The target is the CENP-V/GFA domain-containing protein.

Target sequence: MSDFQTETTPTARKQHKCCECYGVIGPGQKYQLITGSWDGDMDTFKTCIPCVEARTWATAQPEWGGDGEHLYYFGRLDVDLADLAPEIRSQDGRRFHAYRLQALMSRRRNAGRASRAAA

Starting minibinder sequence: GLEERIRRAEADLELMRRVLERLRIPPEIKRAIREEIAELQERLRERLEAVRAGADEAEEAERLIEVRRGIRELRKQMFRESPAAMFLFARLQ

Predicted complex (target, then binder):
Amino acid sequence: MSDFQTETTPTARKQHKCCECYGVIGPGQKYQLITGSWDGDMDTFKTCIPCVEARTWATAQPEWGGDGEHLYYFGRLDVDLADLAPEIRSQDGRRFHAYRLQALMSRRRNAGRASRAAA
Amino acid sequence: GLEERIRRAEADLELMRRVLERLRIPPEIKRAIREEIAELQERLRERLEAVRAGADEAEEAERLIEVRRGIRELRKQMFRESPAAMFLFARLQ
């Protein structure tokens, strides 16, 4: 059984939910679509661009200790940011940035929850 | 707080353990990773006990960083042995 994945950046034709922040990906917005196969099962993961940028930033930090692409799992971004922030000891503002990214993810989650409840 | 961070790490390792058992990788590699997970779980248990016993928070925060680095290195190893780990984490959490 072969495993594979593909990545595209389509424009949404309908509303989707971001796998990381659970916020709204609305029609007309670009998003990351990753489709993969594991043991014959196909899975798809849709990530809003702000979360893609946050993940890219987080996995690029020296404190993360990796090459970026191979050290994240879908649905874990908010936890990963929460664990990364206290490890950033430098006074260069990066710890604050990690906390800010978490807050922005939470804002999108709350807005998405409100939007879905109204539908 | 520090105890909440330790509990998150414990949950992460337990998820890693559940993912590992479902990975289709050579048994000897799976056993080696299982042992590393168990070692990290024990180190976290020790840190949690120390924090609850009133150990210095700054010192325990530093020790937790070392454990978290070990966890990330092990996640890296699991992913390199089988990229399927990426999808299993999403399914099992």
């Amino acid at each position: 059984m072969s495993d594979f994945q593909t990545e595209t950046t389509p424009t949404a034709r309908k509303q989707h939910k971001c796998c990381e922040c659970y916020g709204v990906i609305g029609p007309g917005q670009k998003y990351q679509l990753i489709t993969g196969s594991w043991d014959g099962d196909m899975d798809t993961f849709k990530t809003c661009i702000p979360c893609v940028e946050a993940r890219t930033w987080a996995t690029a930090q020296p404190e993360w200790g990796g090459d970026g692409e191979h050290l994240y799992y879908f649905g874990r971004l908010d936890v990963d940011l929460a664990d990364l922030a206290p490890e950033i000891r430098s006074q260069d503002g990066r710890r604050f940035h990690a906390y800010r990214l978490q807050a922005l993810m939470s804002r999108r989650r709350n807005a998405g929850r409100a939007s879905r409840a109204a539908a | 707080g520090l105890e909440e961070r330790i509990r998150r790490a414990e949950a992460d390792l337990e998820l890693m353990r559940r993912v590992l058992e479902r990975l289709r990788i050579p048994p000897e590699i799976k056993r080696a990773i299982r042992e590393e997970i168990a070692e990290l779980q024990e180190r976290l248990r020790e840190r949690l006990e120390a924090v609850r016993a009133g150990a210095d928070e700054a010192e325990e925060a530093e020790r937790l960083i070392e454990v978290r680095r070990g966890i990330r290195e092990l996640r890296k190893q699991m992913f390199r042995e089988s990229p399927a780990a990426m999808f299993l984490f999403a399914r099992l959490q």

All structures and binding outcomes here are computational predictions, and none has been measured.

What happens with histidine in place of Arg72, tyrosine in place of Arg75 and aspartate in place of Phe87? The candidate ranks far worse than the template, meaning the best design so far, here the starting one. In helix 3, Arg72 normally pairs with target Glu87 and Arg75 with target Asp80, while Phe87 in helix 4 lies against target Phe45 and Phe74. The model cannot place this candidate reliably, so no mutation can be singled out.

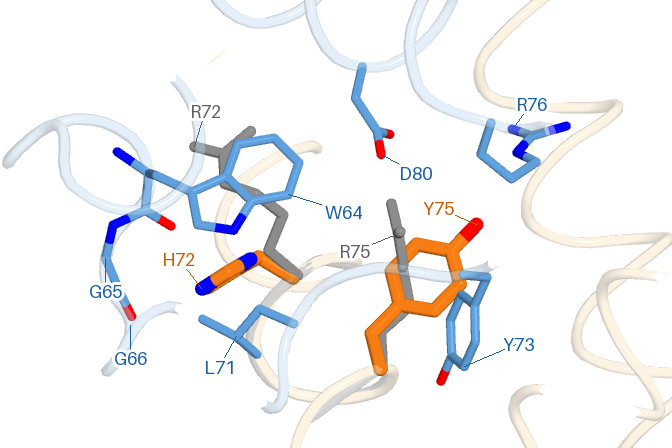
Histidine in place of Arg72 and tyrosine in place of Arg75, overlaid on the template's pose near target Trp64, Tyr73 and Asp80, with old side chains gray, new ones orange and target residues blue. The close-ups each come from a single predicted structure, whose polar contacts are dashed; the discussion ignores those that don't recur across predictions.

How does the binder fare with methionine in place of Arg8, histidine in place of Ser82 and isoleucine in place of Ala85? It is expected to be a weaker binder. Met8 in helix 1 cannot keep arginine's salt bridge to target Asp83. That loss may outweigh a hydrogen bond from loop residue His82 to target Trp38 and closer contact between Ile85 and target Tyr73.

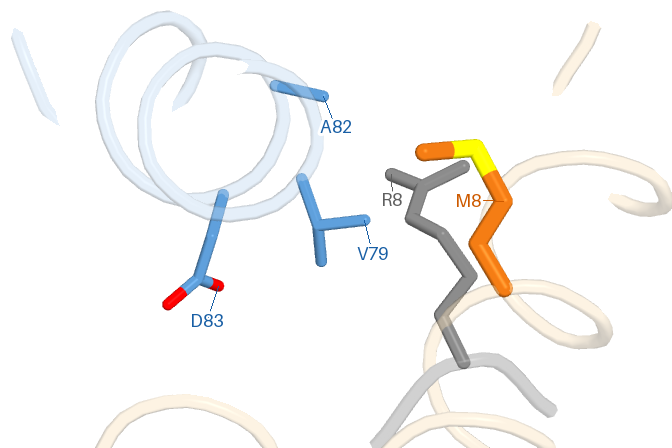
Methionine in place of Arg8, near target Val79, Ala82 and Asp83.

What about tyrosine in place of Asp12 and proline in place of Leu88? This candidate is far less likely to bind, by the model, which finds no dependable arrangement for it. Tyrosine lacks the charge that pairs Asp12 with target Arg76. Proline could distort helix 4, where Leu88 rests against target Trp38. Either might be responsible.

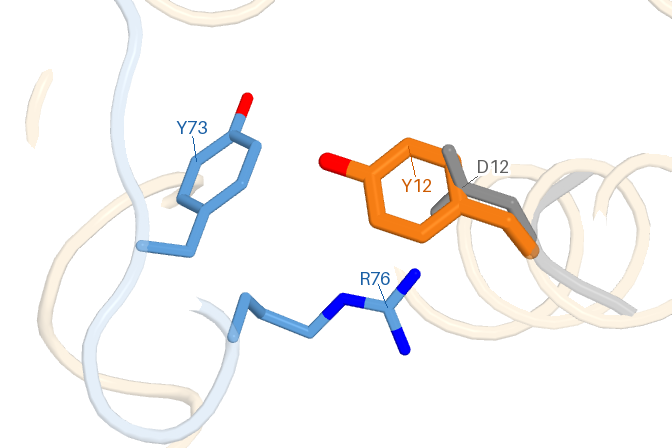
Tyrosine in place of Asp12, overlaid on the template's pose beside target Tyr73 and Arg76.

What follows from phenylalanine in place of Arg72 and isoleucine in place of Arg91? The pair is predicted to diminish binding sharply, and the binder's position is uncertain. Arg72 loses its means of pairing with target Glu87, as does Arg91, in helix 4, with target Asp41 and Asp43. Hydrophobic side chains probably suit these acidic surroundings poorly.

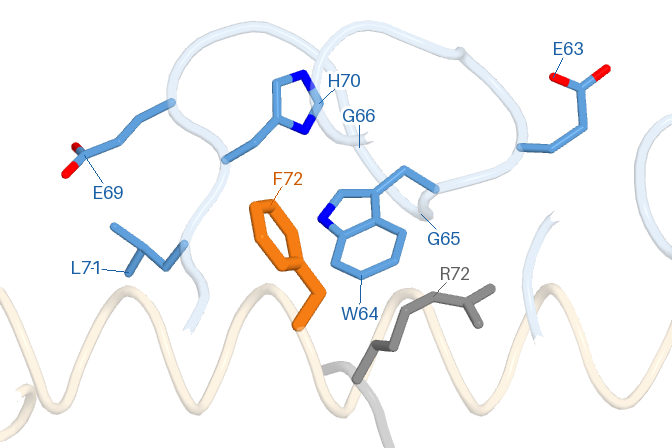
Phenylalanine in place of Arg72, near target Glu63, Trp64 and Gly65.

What does methionine in place of Arg75 do? The candidate ranks about level with the template, which stays. Methionine still touches target Tyr73 but gives up the salt bridge to target Asp80. Binder Leu15 and Phe79 gain contact with target Tyr73 and Tyr72, respectively, perhaps offsetting the loss.

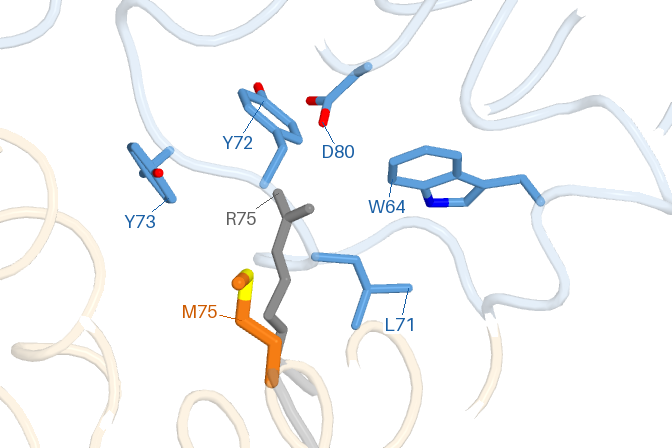
Methionine in place of Arg75, among target Trp64, Tyr72, Tyr73 and Asp80.

How do tryptophan in place of Glu62, tyrosine in place of Phe87 and methionine in place of Leu88 work together? They rank worse. Trp62 in helix 3 only grazes target Arg89, with which glutamate forms a salt bridge. Tyr87 keeps the aromatic contacts and hydrogen-bonds to target Gln5, and Met88 stays against target Trp38. The missing charge pair is a plausible cause, though it is not tested alone.

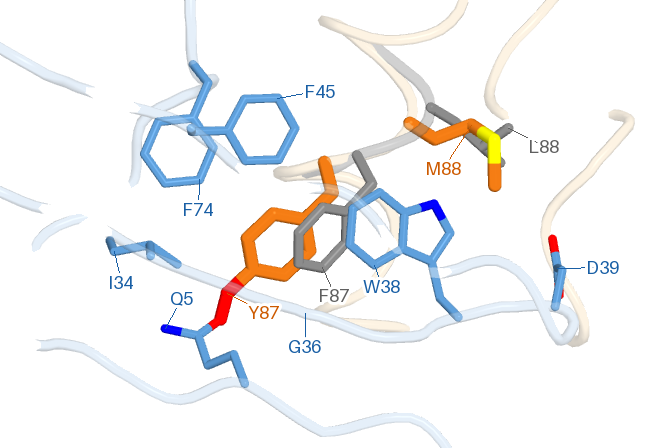
Tyrosine in place of Phe87 and methionine in place of Leu88, near target Gln5, Trp38, Phe45 and Phe74.

What comes of glutamine in place of Met16, isoleucine in place of Phe79 and arginine in place of Met86? They are predicted to boost binding, and all three enter the template. In helix 1, Gln16 hydrogen-bonds to target Tyr73, where methionine has no stable contact. In helix 3, Ile79 fits against target Leu71, Tyr72 and Tyr73, a loop that phenylalanine only brushes. In helix 4, Arg86 keeps methionine's contact with target Phe74, reaches His70 and hydrogen-bonds to Gln5 and Tyr72. A closer fit around this loop probably explains the shared gain.

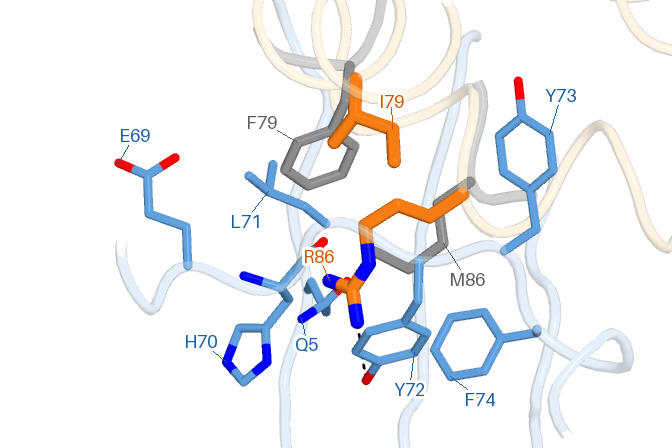
Arginine in place of Met86 and isoleucine in place of Phe79, beside target Gln5 and the stretch from His70 to Phe74.

What is the effect of glutamate in place of Asp12 and arginine in place of Glu39? The candidate ranks better and becomes the template. The longer Glu12 keeps the salt bridge to target Arg76, though it also approaches the like charges of target Asp80 and Asp83. Binder Arg8 regains its pairing with target Asp83. Position 39, in helix 2, has no stable target contact before or after, so the source of the gain is unclear.

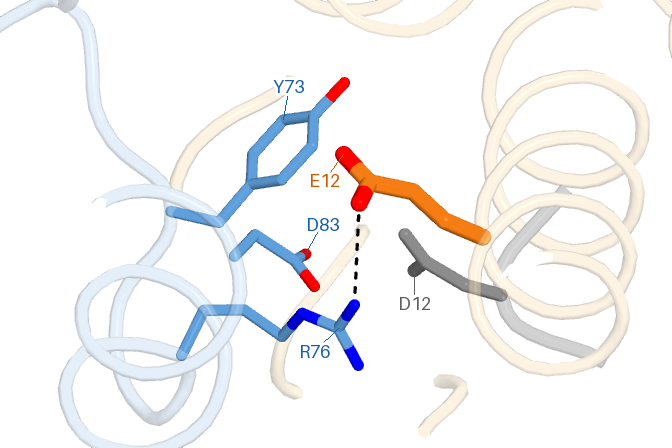
Glutamate in place of Asp12, near target Tyr73, Arg76 and Asp83.

Where do tyrosine in place of Arg5, threonine in place of Ile79 and glutamate in place of Phe89 leave the binder? Less likely to bind, by the model. Tyr5 in helix 1 loses arginine's contact with target Pro86. Thr79 adds a hydrogen bond to target Tyr73, and Glu89 in helix 4 adds a salt bridge to target Arg76. These polar bonds may not repay the loss of hydrophobic surface against Tyr73.

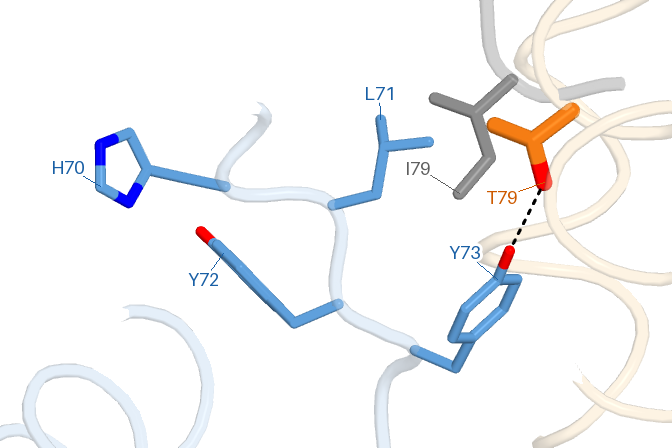
Threonine in place of Ile79, beside target Leu71, Tyr72 and Tyr73.

And glycine in place of Arg5, with arginine in place of Glu62 and asparagine in place of Arg86? A much weaker binder is expected. Gly5 leaves target Pro86, and Arg62 cannot pair with target Arg89, whose charge it shares. The shorter Asn86 bonds to the target backbone at Tyr72 and Phe74 but no longer reaches Gln5 or His70. Each loss could contribute.

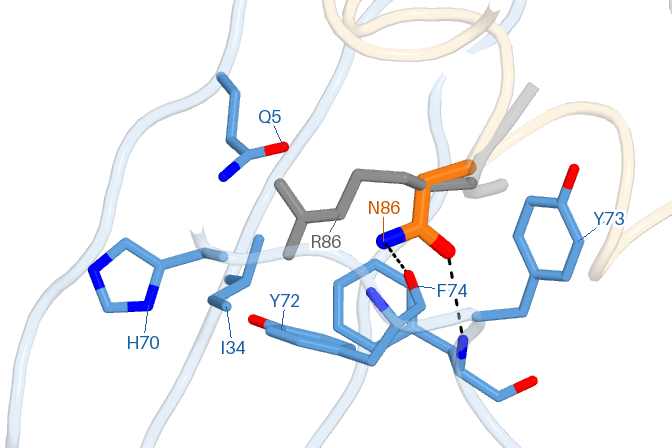
Asparagine in place of Arg86, near target Gln5, His70, Tyr72 and Phe74.

Does lysine in place of Gln93 matter? Predicted binding is essentially unchanged, and the template stays. At the binder's tail, glutamine hydrogen-bonds to the backbone of target Phe74 and Gly75, whereas lysine only skims target Tyr22 and Gly75. Those bonds appear dispensable, perhaps because a chain end is mobile.

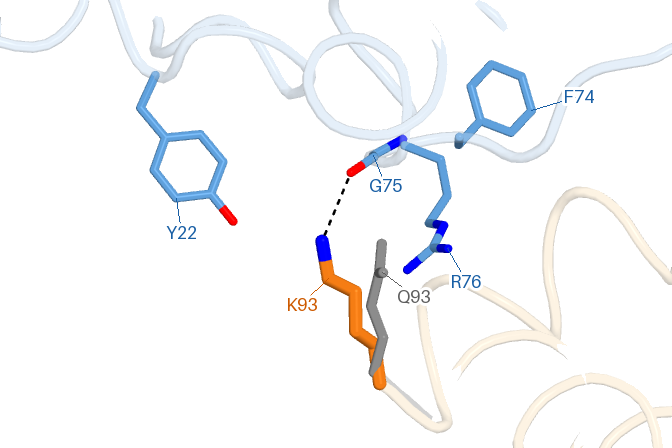
Lysine in place of Gln93, near target Tyr22, Phe74 and Gly75.

What happens with lysine in place of Gln16 and leucine in place of Phe89? The candidate ranks far worse. Lys16 still touches target Tyr73, without the hydrogen bond, and Leu89 keeps phenylalanine's partners, target Tyr73 and Arg76. The contacts do not explain so large a fall, though an added positive charge or a lost aromatic ring near Arg76 might.

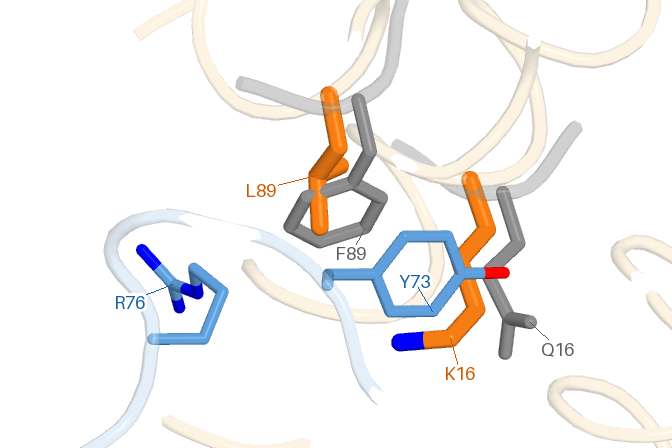
Leucine in place of Phe89 and lysine in place of Gln16, beside target Tyr73 and Arg76.

How does phenylalanine in place of Arg72 fare alone? It is predicted to diminish binding greatly. Arginine lies along target Trp64, hydrogen-bonds to the backbone of Glu63 and Trp64, and pairs with the target's Glu87. Phenylalanine can form none of these polar bonds and makes only glancing contact with Trp64 and Gly65. This site evidently favors a long, charged hydrogen-bond donor.

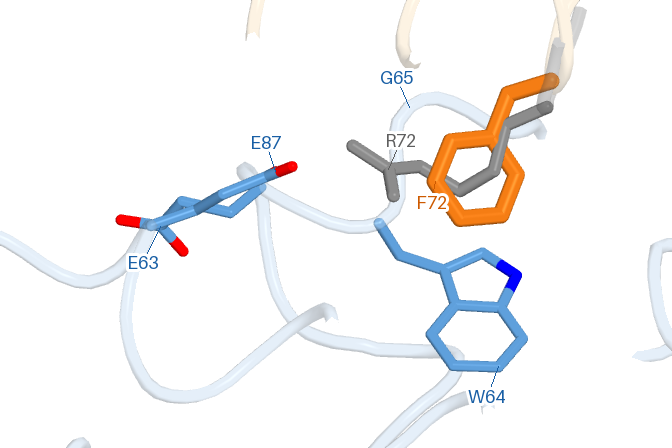
Phenylalanine in place of Arg72, near target Glu63, Trp64, Gly65 and Glu87.

What does leucine in place of Gln16 change? The ranking hardly moves, and glutamine stays. Leucine remains against target Tyr73 without hydrogen-bonding to it. That bond therefore seems optional, and its loss is unlikely by itself to explain the result with Lys16.

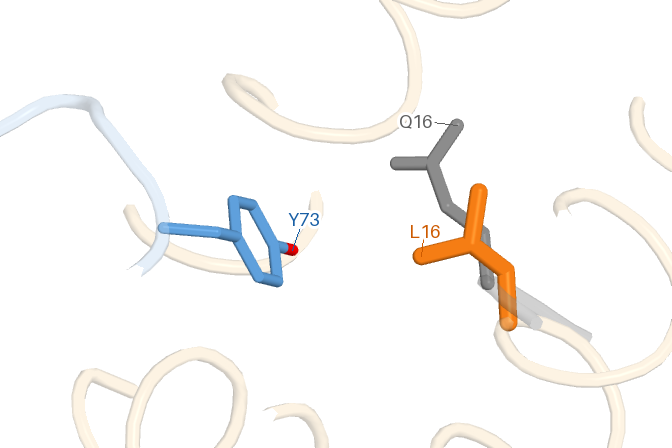
Leucine in place of Gln16, beside target Tyr73.

What is the result of asparagine in place of Phe87? The candidate is expected to be a weaker binder. Phenylalanine covers target Gln5, Gly36, Asp43, Phe45 and Phe74, while the small, polar asparagine scarcely reaches this surface. The patch, formed mostly by strands, seems to need a large hydrophobic side chain.

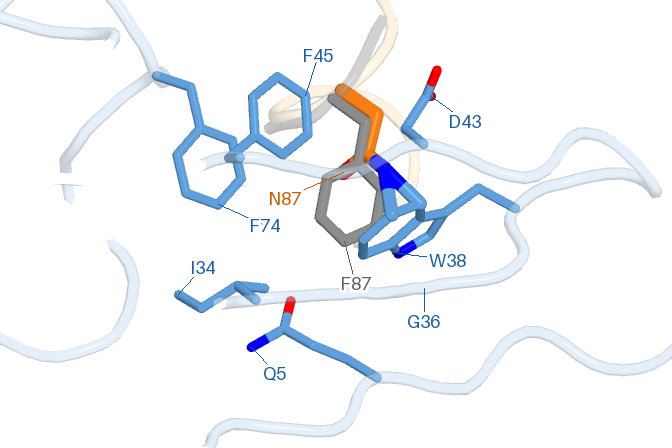
Asparagine in place of Phe87, near target Gly36, Trp38, Phe45 and Phe74.

How about methionine in place of Ala84 and glutamine in place of Phe89? This pair ranks worse. Met84 in helix 4 keeps alanine's contact with target Trp38 and extends to Asp3. Gln89 holds on to target Tyr73 but loses Arg76. Every candidate replacing Phe89 has fallen back, suggesting that its ring matters, although each carries other mutations too.

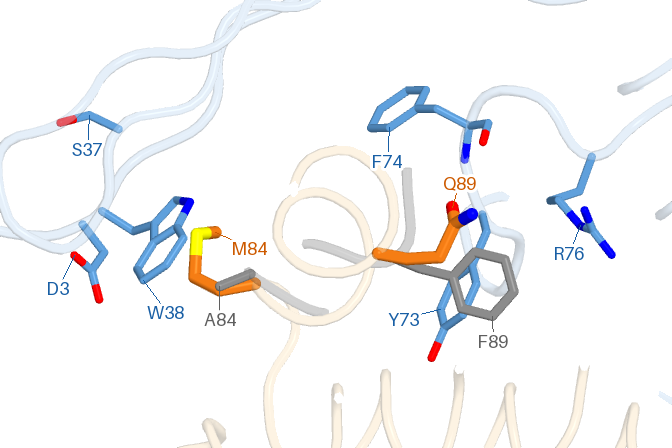
Methionine in place of Ala84 and glutamine in place of Phe89, near target Asp3, Trp38, Tyr73 and Arg76.

What follows from valine in place of Arg72, tyrosine in place of Lys76 and leucine in place of Ala90? By the model, binding becomes far less likely. The binder shifts on the target, and Val72 loses arginine's backbone hydrogen bonds and salt bridge. Tyr76 keeps contact with target Leu71 and adds His70, while Leu90 stays against target Phe45 and Phe74. Losing Arg72 could be enough, given its lone replacement earlier.

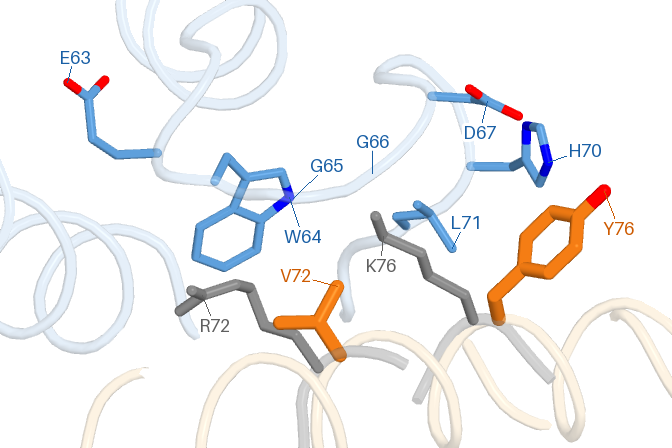
Valine in place of Arg72 and tyrosine in place of Lys76, near target Trp64, Gly65, His70 and Leu71.

What does methionine in place of Arg75 do in the present template? It is predicted to boost binding and is kept. Arginine here touches target Tyr73 and pairs with Asp80, but also sits near the like charge of target Arg76. Methionine removes that repulsion and nestles among target Trp64, Tyr72 and Tyr73, while binder Arg69 regains a salt bridge to target Glu87. The same mutation is neutral in the starting design, so its value probably depends on the intervening changes, perhaps the neighboring Ile79.

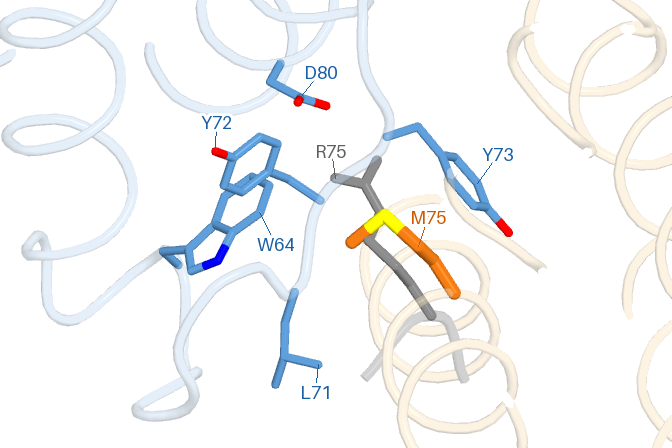
Methionine in place of Arg75, among target Trp64, Leu71, Tyr72, Tyr73 and Asp80.

This candidate is the best overall and ranks far better than the starting design. It carries the new residues Glu12, Gln16, Arg39, Met75, Ile79 and Arg86.

Final sequence: GLEERIRRAEAELELQRRVLERLRIPPEIKRAIREEIARLQERLRERLEAVRAGADEAEEAERLIEVRRGIRELMKQMIRESPAARFLFARLQ

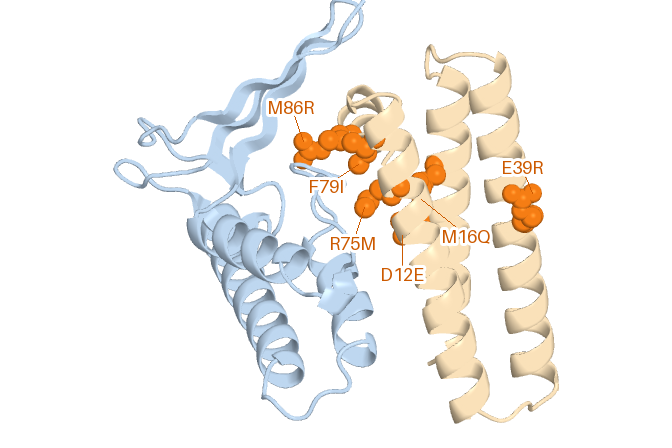
The whole final complex, with the target pale blue, the binder pale orange and side chains that differ from the start as orange spheres.

The predictions favor a binder whose third and fourth helices cover the target's aromatic residues. Methionine at binder position 75 and isoleucine at 79 suit the surface around target Tyr72 and Tyr73, and a long arginine at 86 reaches Gln5 and His70. Phenylalanine is favored at 87, against target Phe45 and Phe74, and probably at 89, against target Tyr73 and Arg76.

Around this core, the predictions favor complementary charges. The clearest case is binder Arg72, beside target Trp64 and Glu87. Support from combined mutations extends to acidic residues at binder positions 12 and 62, facing target Arg76 and Arg89, and to Arg91, facing target Asp41 and Asp43. Positions 16 and 93 tolerate some change. The changes to avoid are replacing Arg72, putting a small polar residue at 87 and, less certainly, shortening Arg86, replacing Phe89 or introducing proline into helix 4.